# Swaps in a minibinder against a bacterial DNA-binding protein

The target is a bacterial DNA-binding protein: MTEAARVQPATGELCLPLADDLLRGADAIAEFIFGSAKHRRKIYYYANDAKIRMPHFRIGSVICARKSTLLEWVSRQENMR

Starting minibinder: QSEEALRFRLRFLMARMKAAENDLSERVSRRLSRLMSRASRLLDRIARGEDTPEVREELSKVLDEAMDILDQ

The predicted pose of the binder on its target:
């Protein structure tokens, strides 16, 4: 039924091993998307101000994102008109 | 930076290029296409085991240049 424990495909999707899918903090997200934590300011721009907002959530005050939802975000951009 | 992250960065940039295609001059569009082709080839080398600091640094520089162009 549920795909919540989706450990099957590594690129899958939601609920991959959480430790491998979670990016905690603007530095980690910037490293993943842009190659360096020096780009952390872009993370706040994409989360708050960009037309196609970067998906994110917070644990306390710490911005977080999942690699899987970032891939979906890229897919949405590929299909926008 | 992991191979996974480098692949994501390339895909992200390609999506950015597509989203901006109507705003890019032909000259800029050709430059970006060449950068993405080079990035793809460098990633292929890493995937085949030619994974050296020099290849990763060059890949990162190519991706950085493409991002800078798109950010203006």
């Amino acid at each position: 039924m549920t795909e919540a424990a989706r450990v099957q495909p590594a690129t899958g999707e939601l609920c991959l091993p959480l430790a491998d899918d979670l990016l905690r903090g603007a530095d980690a997200i910037a490293e993943f998307i842009f190659g360096s934590a020096k780009h952390r300011r872009k993370i706040y721009y994409y989360a708050n101000d960009a037309k196609i907002r970067m998906p994110h959530f917070r644990i306390g005050s710490v911005i977080c994102a999942r690699k899987s939802t970032l891939l979906e975000w890229v897919s949405r951009q590929e299909n926008m008109r | 930076q992991s191979e996974e992250a480098l692949r994501f960065r390339l895909r992200f940039l390609m999506a950015r290029m597509k989203a901006a295609e109507n705003d890019l001059s032909e000259r800029v569009s050709r430059r970006l296409s060449r950068l993405m082709s080079r990035a793809s080839r460098l990633l292929d080398r890493i995937a085949r085991g030619e994974d050296t600091p020099e290849v990763r640094e060059e890949l990162s520089k190519v991706l950085d240049e493409a991002m800078d162009i798109l950010d203006q």

All structures and binding effects described here are computed; none has been measured.

## E4T/D71Q

Q: What happens when E4T/D71Q removes acids from the binder's first and third helices?

A: Predicted affinity falls, so the starting design remains the parent, the best design so far. Binder E4 lay against target F32 and formed a salt bridge with K67; threonine keeps neither contact. Binder Q71 still touches target K42 but cannot pair with its charge. Either lost bridge could contribute.

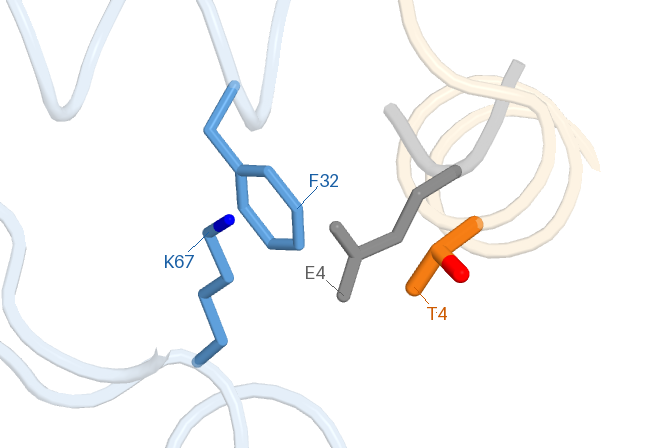
E4T near target F32 and K67, with the old side chain gray, the new one orange and target residues blue. Each close-up shows one of several predicted models, with close polar atoms joined by dashes; some don't hold up in repeat predictions, and the text doesn't count them.

## R9I/F12V

Q: How does the binder's first helix take the branched side chains of R9I/F12V?

A: Predicted affinity falls sharply, and no reliable binding arrangement emerges. Binder R9 lay along target I33, F34 and G35, while binder F12 nestled among target I33, F34, Y46, W73 and V74. The shorter replacements probably cannot cover these surfaces.

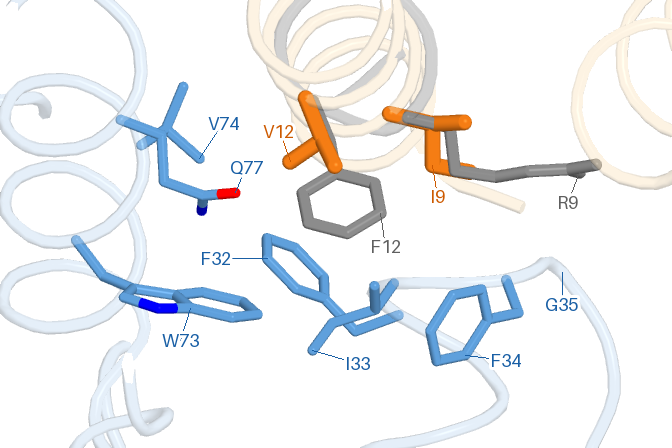
R9I/F12V overlaid on the parent's pose, with target I33, F34, W73 and V74.

## Q1K/F8W/A15D

Q: What does Q1K/F8W/A15D, at the binder's tip and along its first helix, do?

A: It brings a steep fall in predicted affinity and an uncertain placement. Binder F8 occupied a hydrophobic patch of target F32, I33, L70, L71 and V74. Tryptophan may crowd it, or binder D15 may repel target E78; the swaps cannot be separated here.

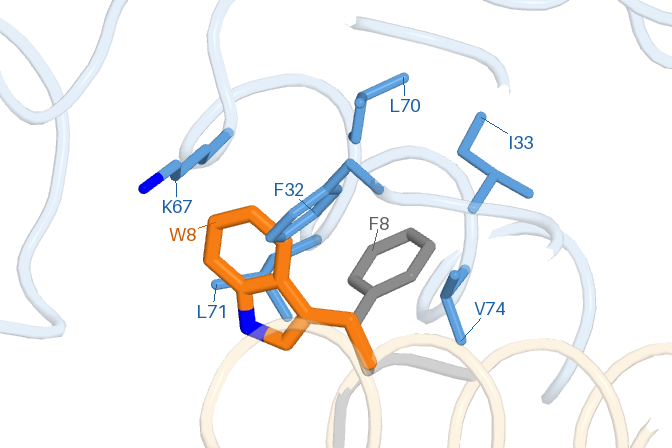
F8W overlaid on the parent's pose, with target F32, I33, L70, L71 and V74.

## Q1M

Q: Does Q1M, in the binder's opening loop, matter on its own?

A: Yes: predicted affinity falls a long way, and the complex becomes uncertain. Binder Q1 merely rested against target G35. Methionine lacks its polar amide, but that modest contact does not explain so large an effect.

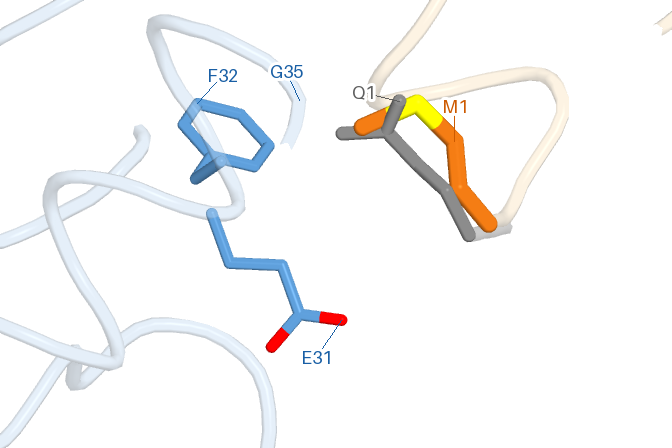
Q1M beside target E31, F32 and G35.

## F8N/A15S/D71E

Q: What follows from F8N/A15S/D71E in the binder's first and third helices?

A: A large fall in predicted affinity follows, with no dependable pose. Small, polar asparagine seems ill suited to the target's hydrophobic patch around L70 and L71, formerly covered by binder F8. The other swaps may contribute too.

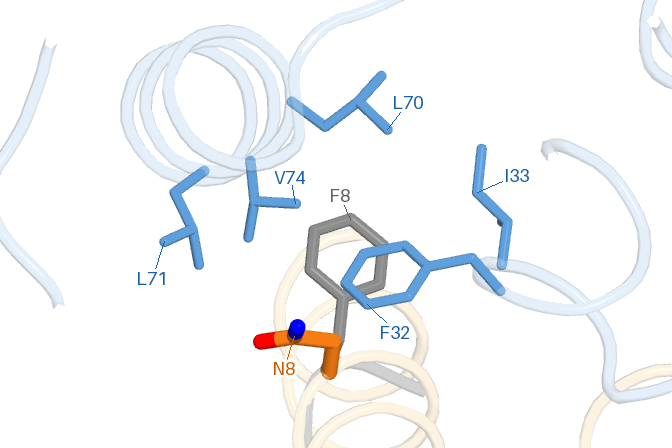
F8N overlaid on the parent's pose, with target F32, L70, L71 and V74.

## R9T/M67Q

Q: How does the binder fare with the neutral, polar residues of R9T/M67Q?

A: Its predicted affinity falls steeply, and its position is unresolved. Binder R9 hydrogen-bonded to the backbone of target F34, a residue also touched by binder M67 from the third helix. Threonine may be too short to substitute for arginine.

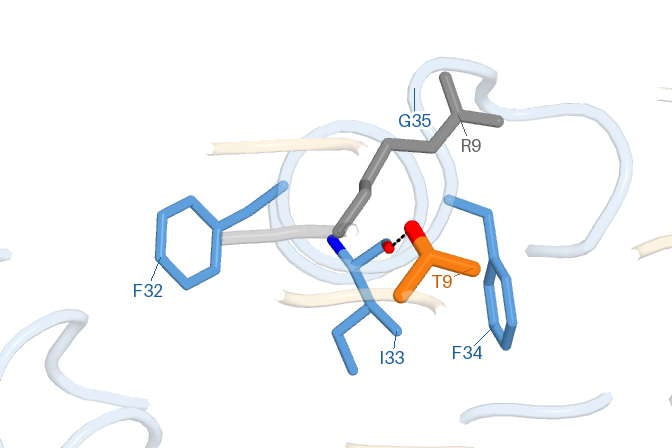
R9T beside target I33, F34 and G35.

## K18R/D64T

Q: K18R/D64T keeps a positive charge in the binder's first helix and removes an acid from the third. What results?

A: Predicted affinity rises, making this mutant the parent. The contacts offer little explanation: binder K18 hydrogen-bonded to target E78's backbone, whereas arginine only grazes that residue. Binder position 64 brushes target F34 before and after. Removing a charge beside that ring might help.

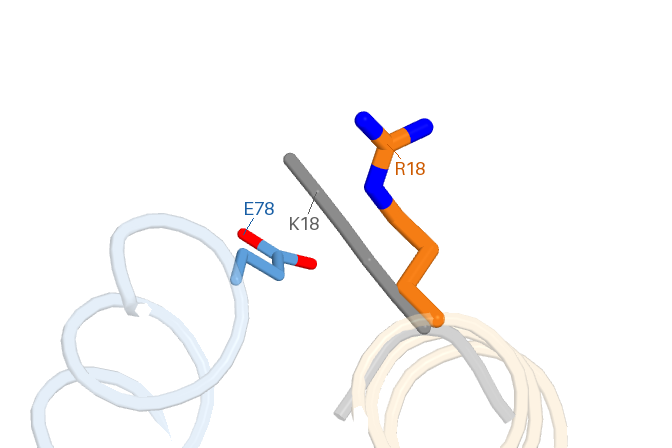
K18R beside target E78.

## Q1I/R9P

Q: What is the effect of Q1I/R9P, at the binder's tip and within its first helix?

A: Predicted affinity falls heavily. Isoleucine loses the hydrogen bond that this parent's Q1 makes to target E31's backbone. Binder P9 touches target I33 and F34 but misses G35, and proline may distort the helix. The bridge from binder E4 to target K67 also disappears, and new contacts with target H39 and Q77 apparently cannot compensate.

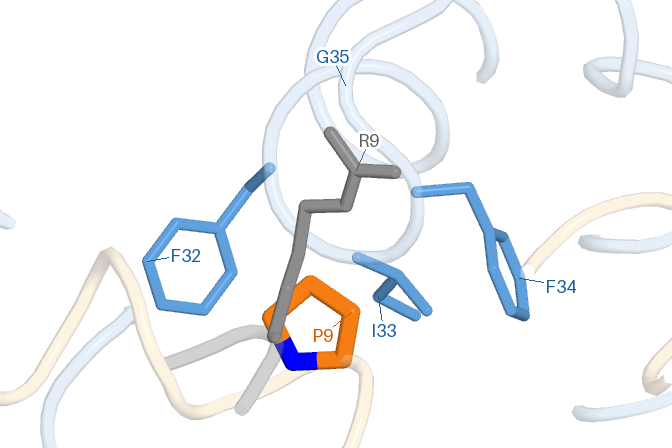
R9P beside target I33, F34 and G35.

## F8R/R11N

Q: Suppose F8R/R11N shifts a positive charge one turn along the binder's first helix. What then?

A: The mutant's predicted affinity falls greatly, without a trustworthy pose. Binder R8 would bring charge into the target's hydrophobic patch, which is probably costly. Replacing binder R11 also removes the side chain that hydrogen-bonded to target S75 and paired with E78.

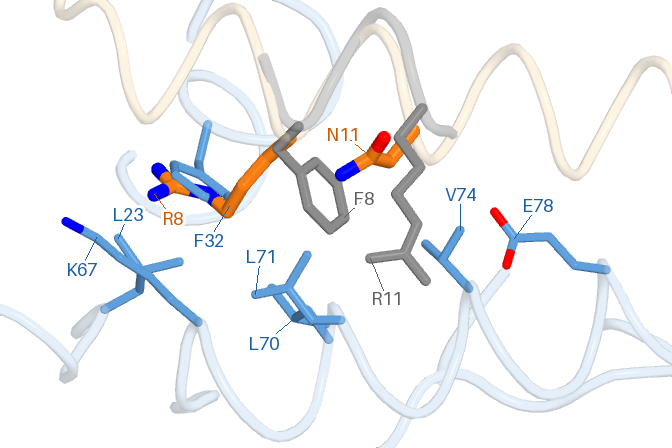
F8R/R11N overlaid on the parent's pose, with target F32, L71, V74 and E78.

## A5I/R16S/T64I

Q: How does A5I/R16S/T64I, spanning the binder's first and third helices, compare with the parent?

A: Predicted affinity falls far below the parent's, and docking is uncertain. Binder A5 sat against target F32, where isoleucine may not fit. Serine may also be too short for the hydrogen bond between binder R16 and target Y46.

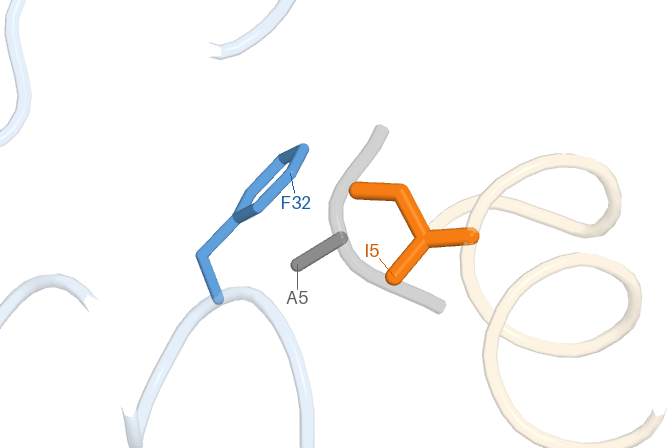
A5I beside target F32.

## A5E

Q: What about A5E alone, in the binder's first helix?

A: Again predicted affinity falls sharply, leaving no clear placement. Glutamate adds bulk and charge where a methyl group met target F32. Together with the isoleucine mutant, this suggests that space there is tight.

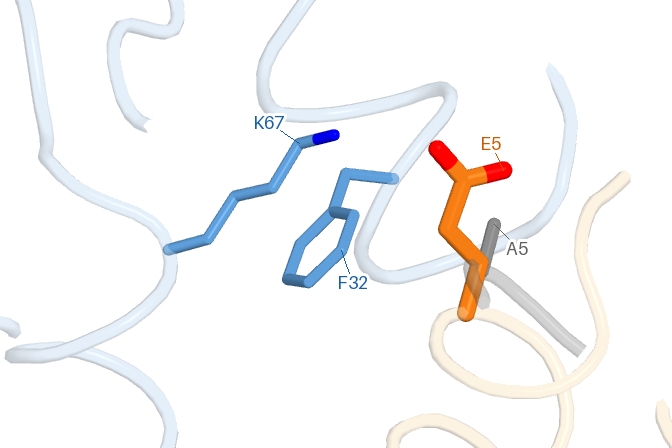
A5E near target F32 and K67.

## R16Q

Q: R16Q trades a charge for an amide in the binder's first helix. Which way does the prediction move?

A: Predicted affinity rises, and the swap is carried forward. Binder Q16 keeps the hydrogen bond to target Y46 and adds one to Q77, while binder R11 settles against target E78. An amide both donates and accepts hydrogen bonds, which may suit this polar edge.

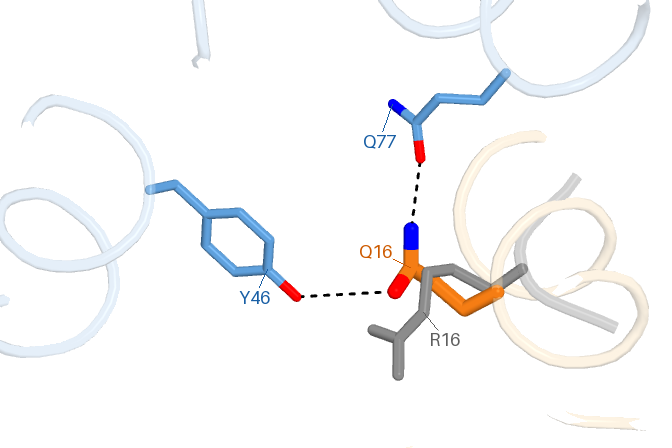
R16Q with target Y46 and Q77.

## A15I/D71E

Q: What comes of enlarging side chains in the binder's first and third helices with A15I/D71E?

A: Predicted affinity falls. Binder I15 presses on target V74, Q77 and E78, which alanine only skimmed. Binder E71 retains the bridge to target K42 and reaches Y45 and Y46. However, binder E4 loses target K67 and binder A5 loses target F32, perhaps outweighing those gains.

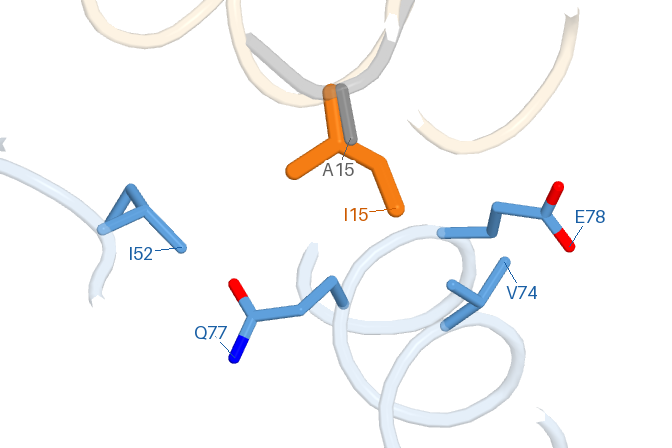
A15I with target I52, V74, Q77 and E78, the parent overlaid on the mutant's pose.

## R11H/F12Y

Q: How does the middle of the binder's first helix respond to R11H/F12Y?

A: There is a large fall in predicted affinity, and no convincing complex. Shorter, mostly neutral histidine is unlikely to preserve the bridge to target E78. Tyrosine may bury a hydroxyl among the largely hydrophobic target residues surrounding binder F12.

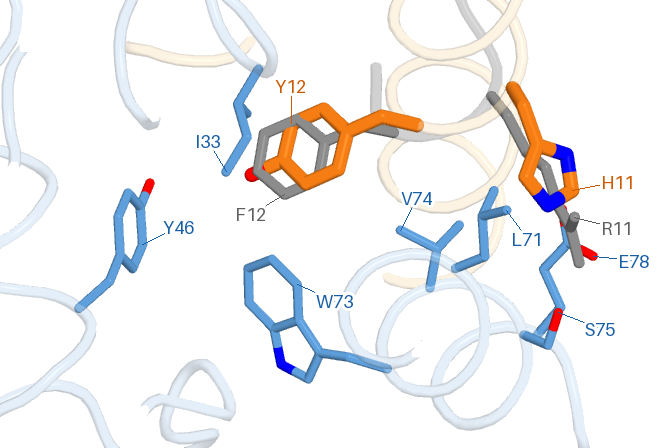
R11H/F12Y with target Y46, W73, S75 and E78.

## R11K/F12N

Q: And R11K/F12N, at the same binder positions?

A: Here too predicted affinity falls steeply, with the pose in doubt. Lysine retains the charge that attracted target E78, but asparagine cannot reproduce a ring's packing against target F34 and W73. That loss is the likelier cause, though neither swap is isolated.

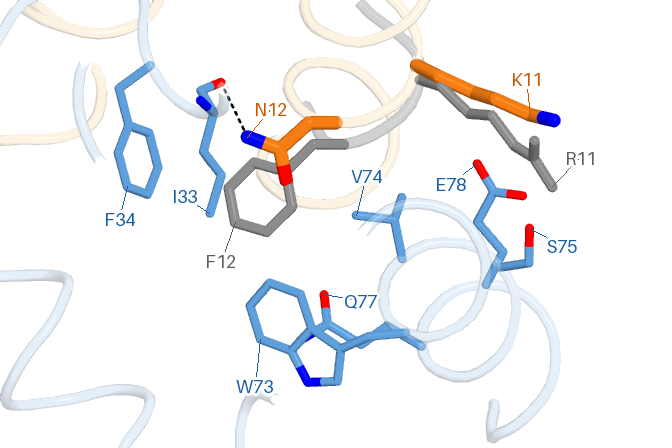
R11K/F12N with target F34, W73, V74 and E78.

## A19K/M67Q/I69T

Q: A19K/M67Q/I69T makes the binder's first and third helices more polar. What happens?

A: Predicted affinity holds about level, and the parent stays. Binder positions 19 and 69 make no lasting target contact before or after, and binder Q67 rests on target F34 as methionine did. A new bridge from binder D68 to target K38 may offset contacts lost with target I33 and Q77. This tolerance points to R9T as the likelier problem in R9T/M67Q.

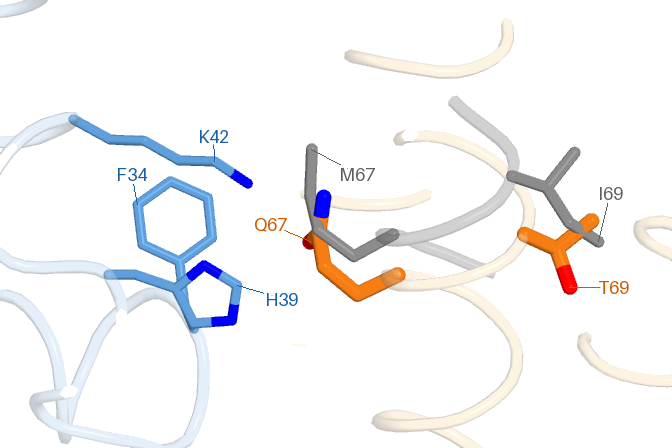
M67Q/I69T with target F34, H39 and K42.

## R9S

Q: What does R9S, in the binder's first helix, do by itself?

A: Predicted affinity falls by a wide margin. Serine hydrogen-bonds to target I33's backbone but gives up arginine's packing along target I33, F34 and G35. The binder shifts, losing its links to target E31 and K67. Every mutant replacing binder R9 fares poorly, suggesting that arginine's reach matters.

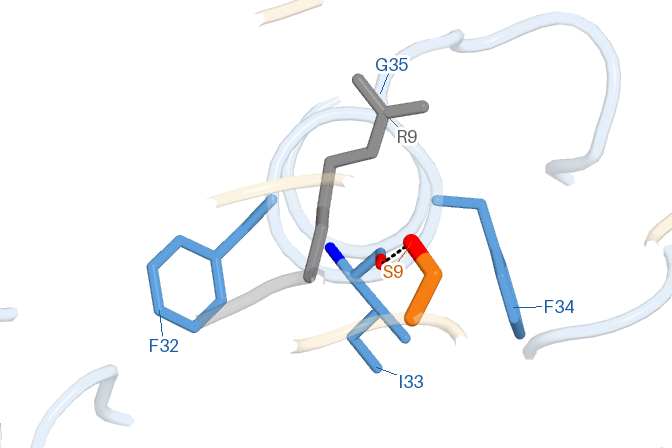
R9S beside target I33, F34 and G35.

## A15I

Q: How does the binder's A15I swap behave without D71E?

A: Predicted affinity still falls. Isoleucine contacts target I52, V74, Q77 and E78, but binder E4, R11 and F12 lose packing against target K67, E78 and V74, respectively. The bulky side chain may lever the first helix out of position.

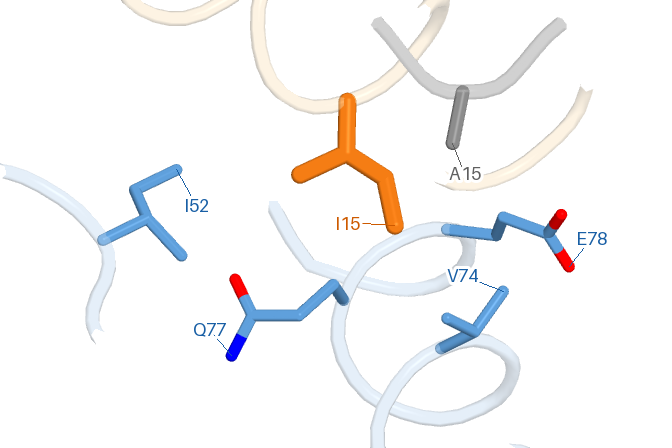
A15I with target I52, V74, Q77 and E78.

## A15V/S33A/M67Q

Q: A15V/S33A/M67Q places a swap in each binder helix. What is the result?

A: Predicted affinity rises, and the mutant becomes the parent. Binder V15 rests against target Q77, and binder R18 gains a hydrogen bond to target M80's backbone, although some contacts go, including binder Q16's bond to target Q77. Binder A33 makes no stable target contact, and binder Q67 still meets target F34. Valine may fit where isoleucine crowds, but it cannot take sole credit.

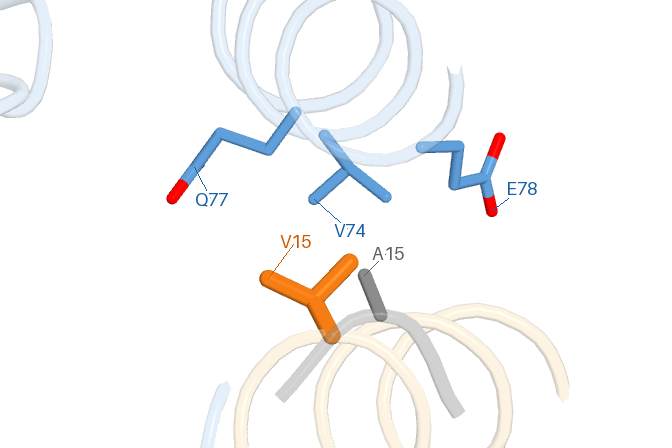
A15V with target V74, Q77 and E78.

## The resulting design

The best design overall carries A15V/R16Q/K18R/S33A/D64T/M67Q. Its interface is confidently modelled, and its predicted affinity is far above the starting design's.

Final sequence: QSEEALRFRLRFLMVQMRAAENDLSERVSRRLARLMSRASRLLDRIARGEDTPEVREELSKVLTEAQDILDQ

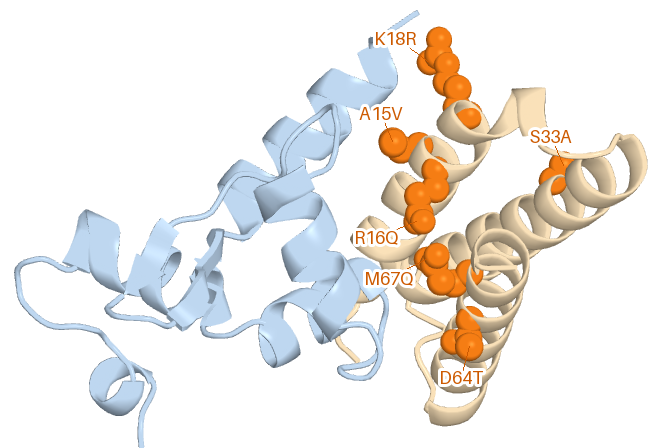
The final complex, with the target pale blue, the binder pale orange and side chains that differ from the start as orange spheres.

## What this target wants from a binder

The predictions favor a first helix that sets binder F8 and F12 into the target's hydrophobic surface, formed by F32, I33, F34, Y46, L70, L71, W73 and V74. Around these rings they favor a small residue at binder position 5, a long arginine at 9 and glutamine at 1. Charged partners border this core: binder E4, R11 and D71 pair with target K67, E78 and K42, respectively. Evidence for the rings and bridges comes from combined swaps, so their individual weights are uncertain.

At the edge, the favored binder has valine at 15, glutamine at 16, arginine at 18 and threonine at 64, with only R16Q tested alone. Binder position 67 accepts methionine or glutamine. The predictions argue against replacing either central phenylalanine, shortening binder R9, enlarging binder A5 or neutralizing the bridging acids together. They also disfavor isoleucine at binder position 15, where extra local packing comes with lost contacts elsewhere along the helix.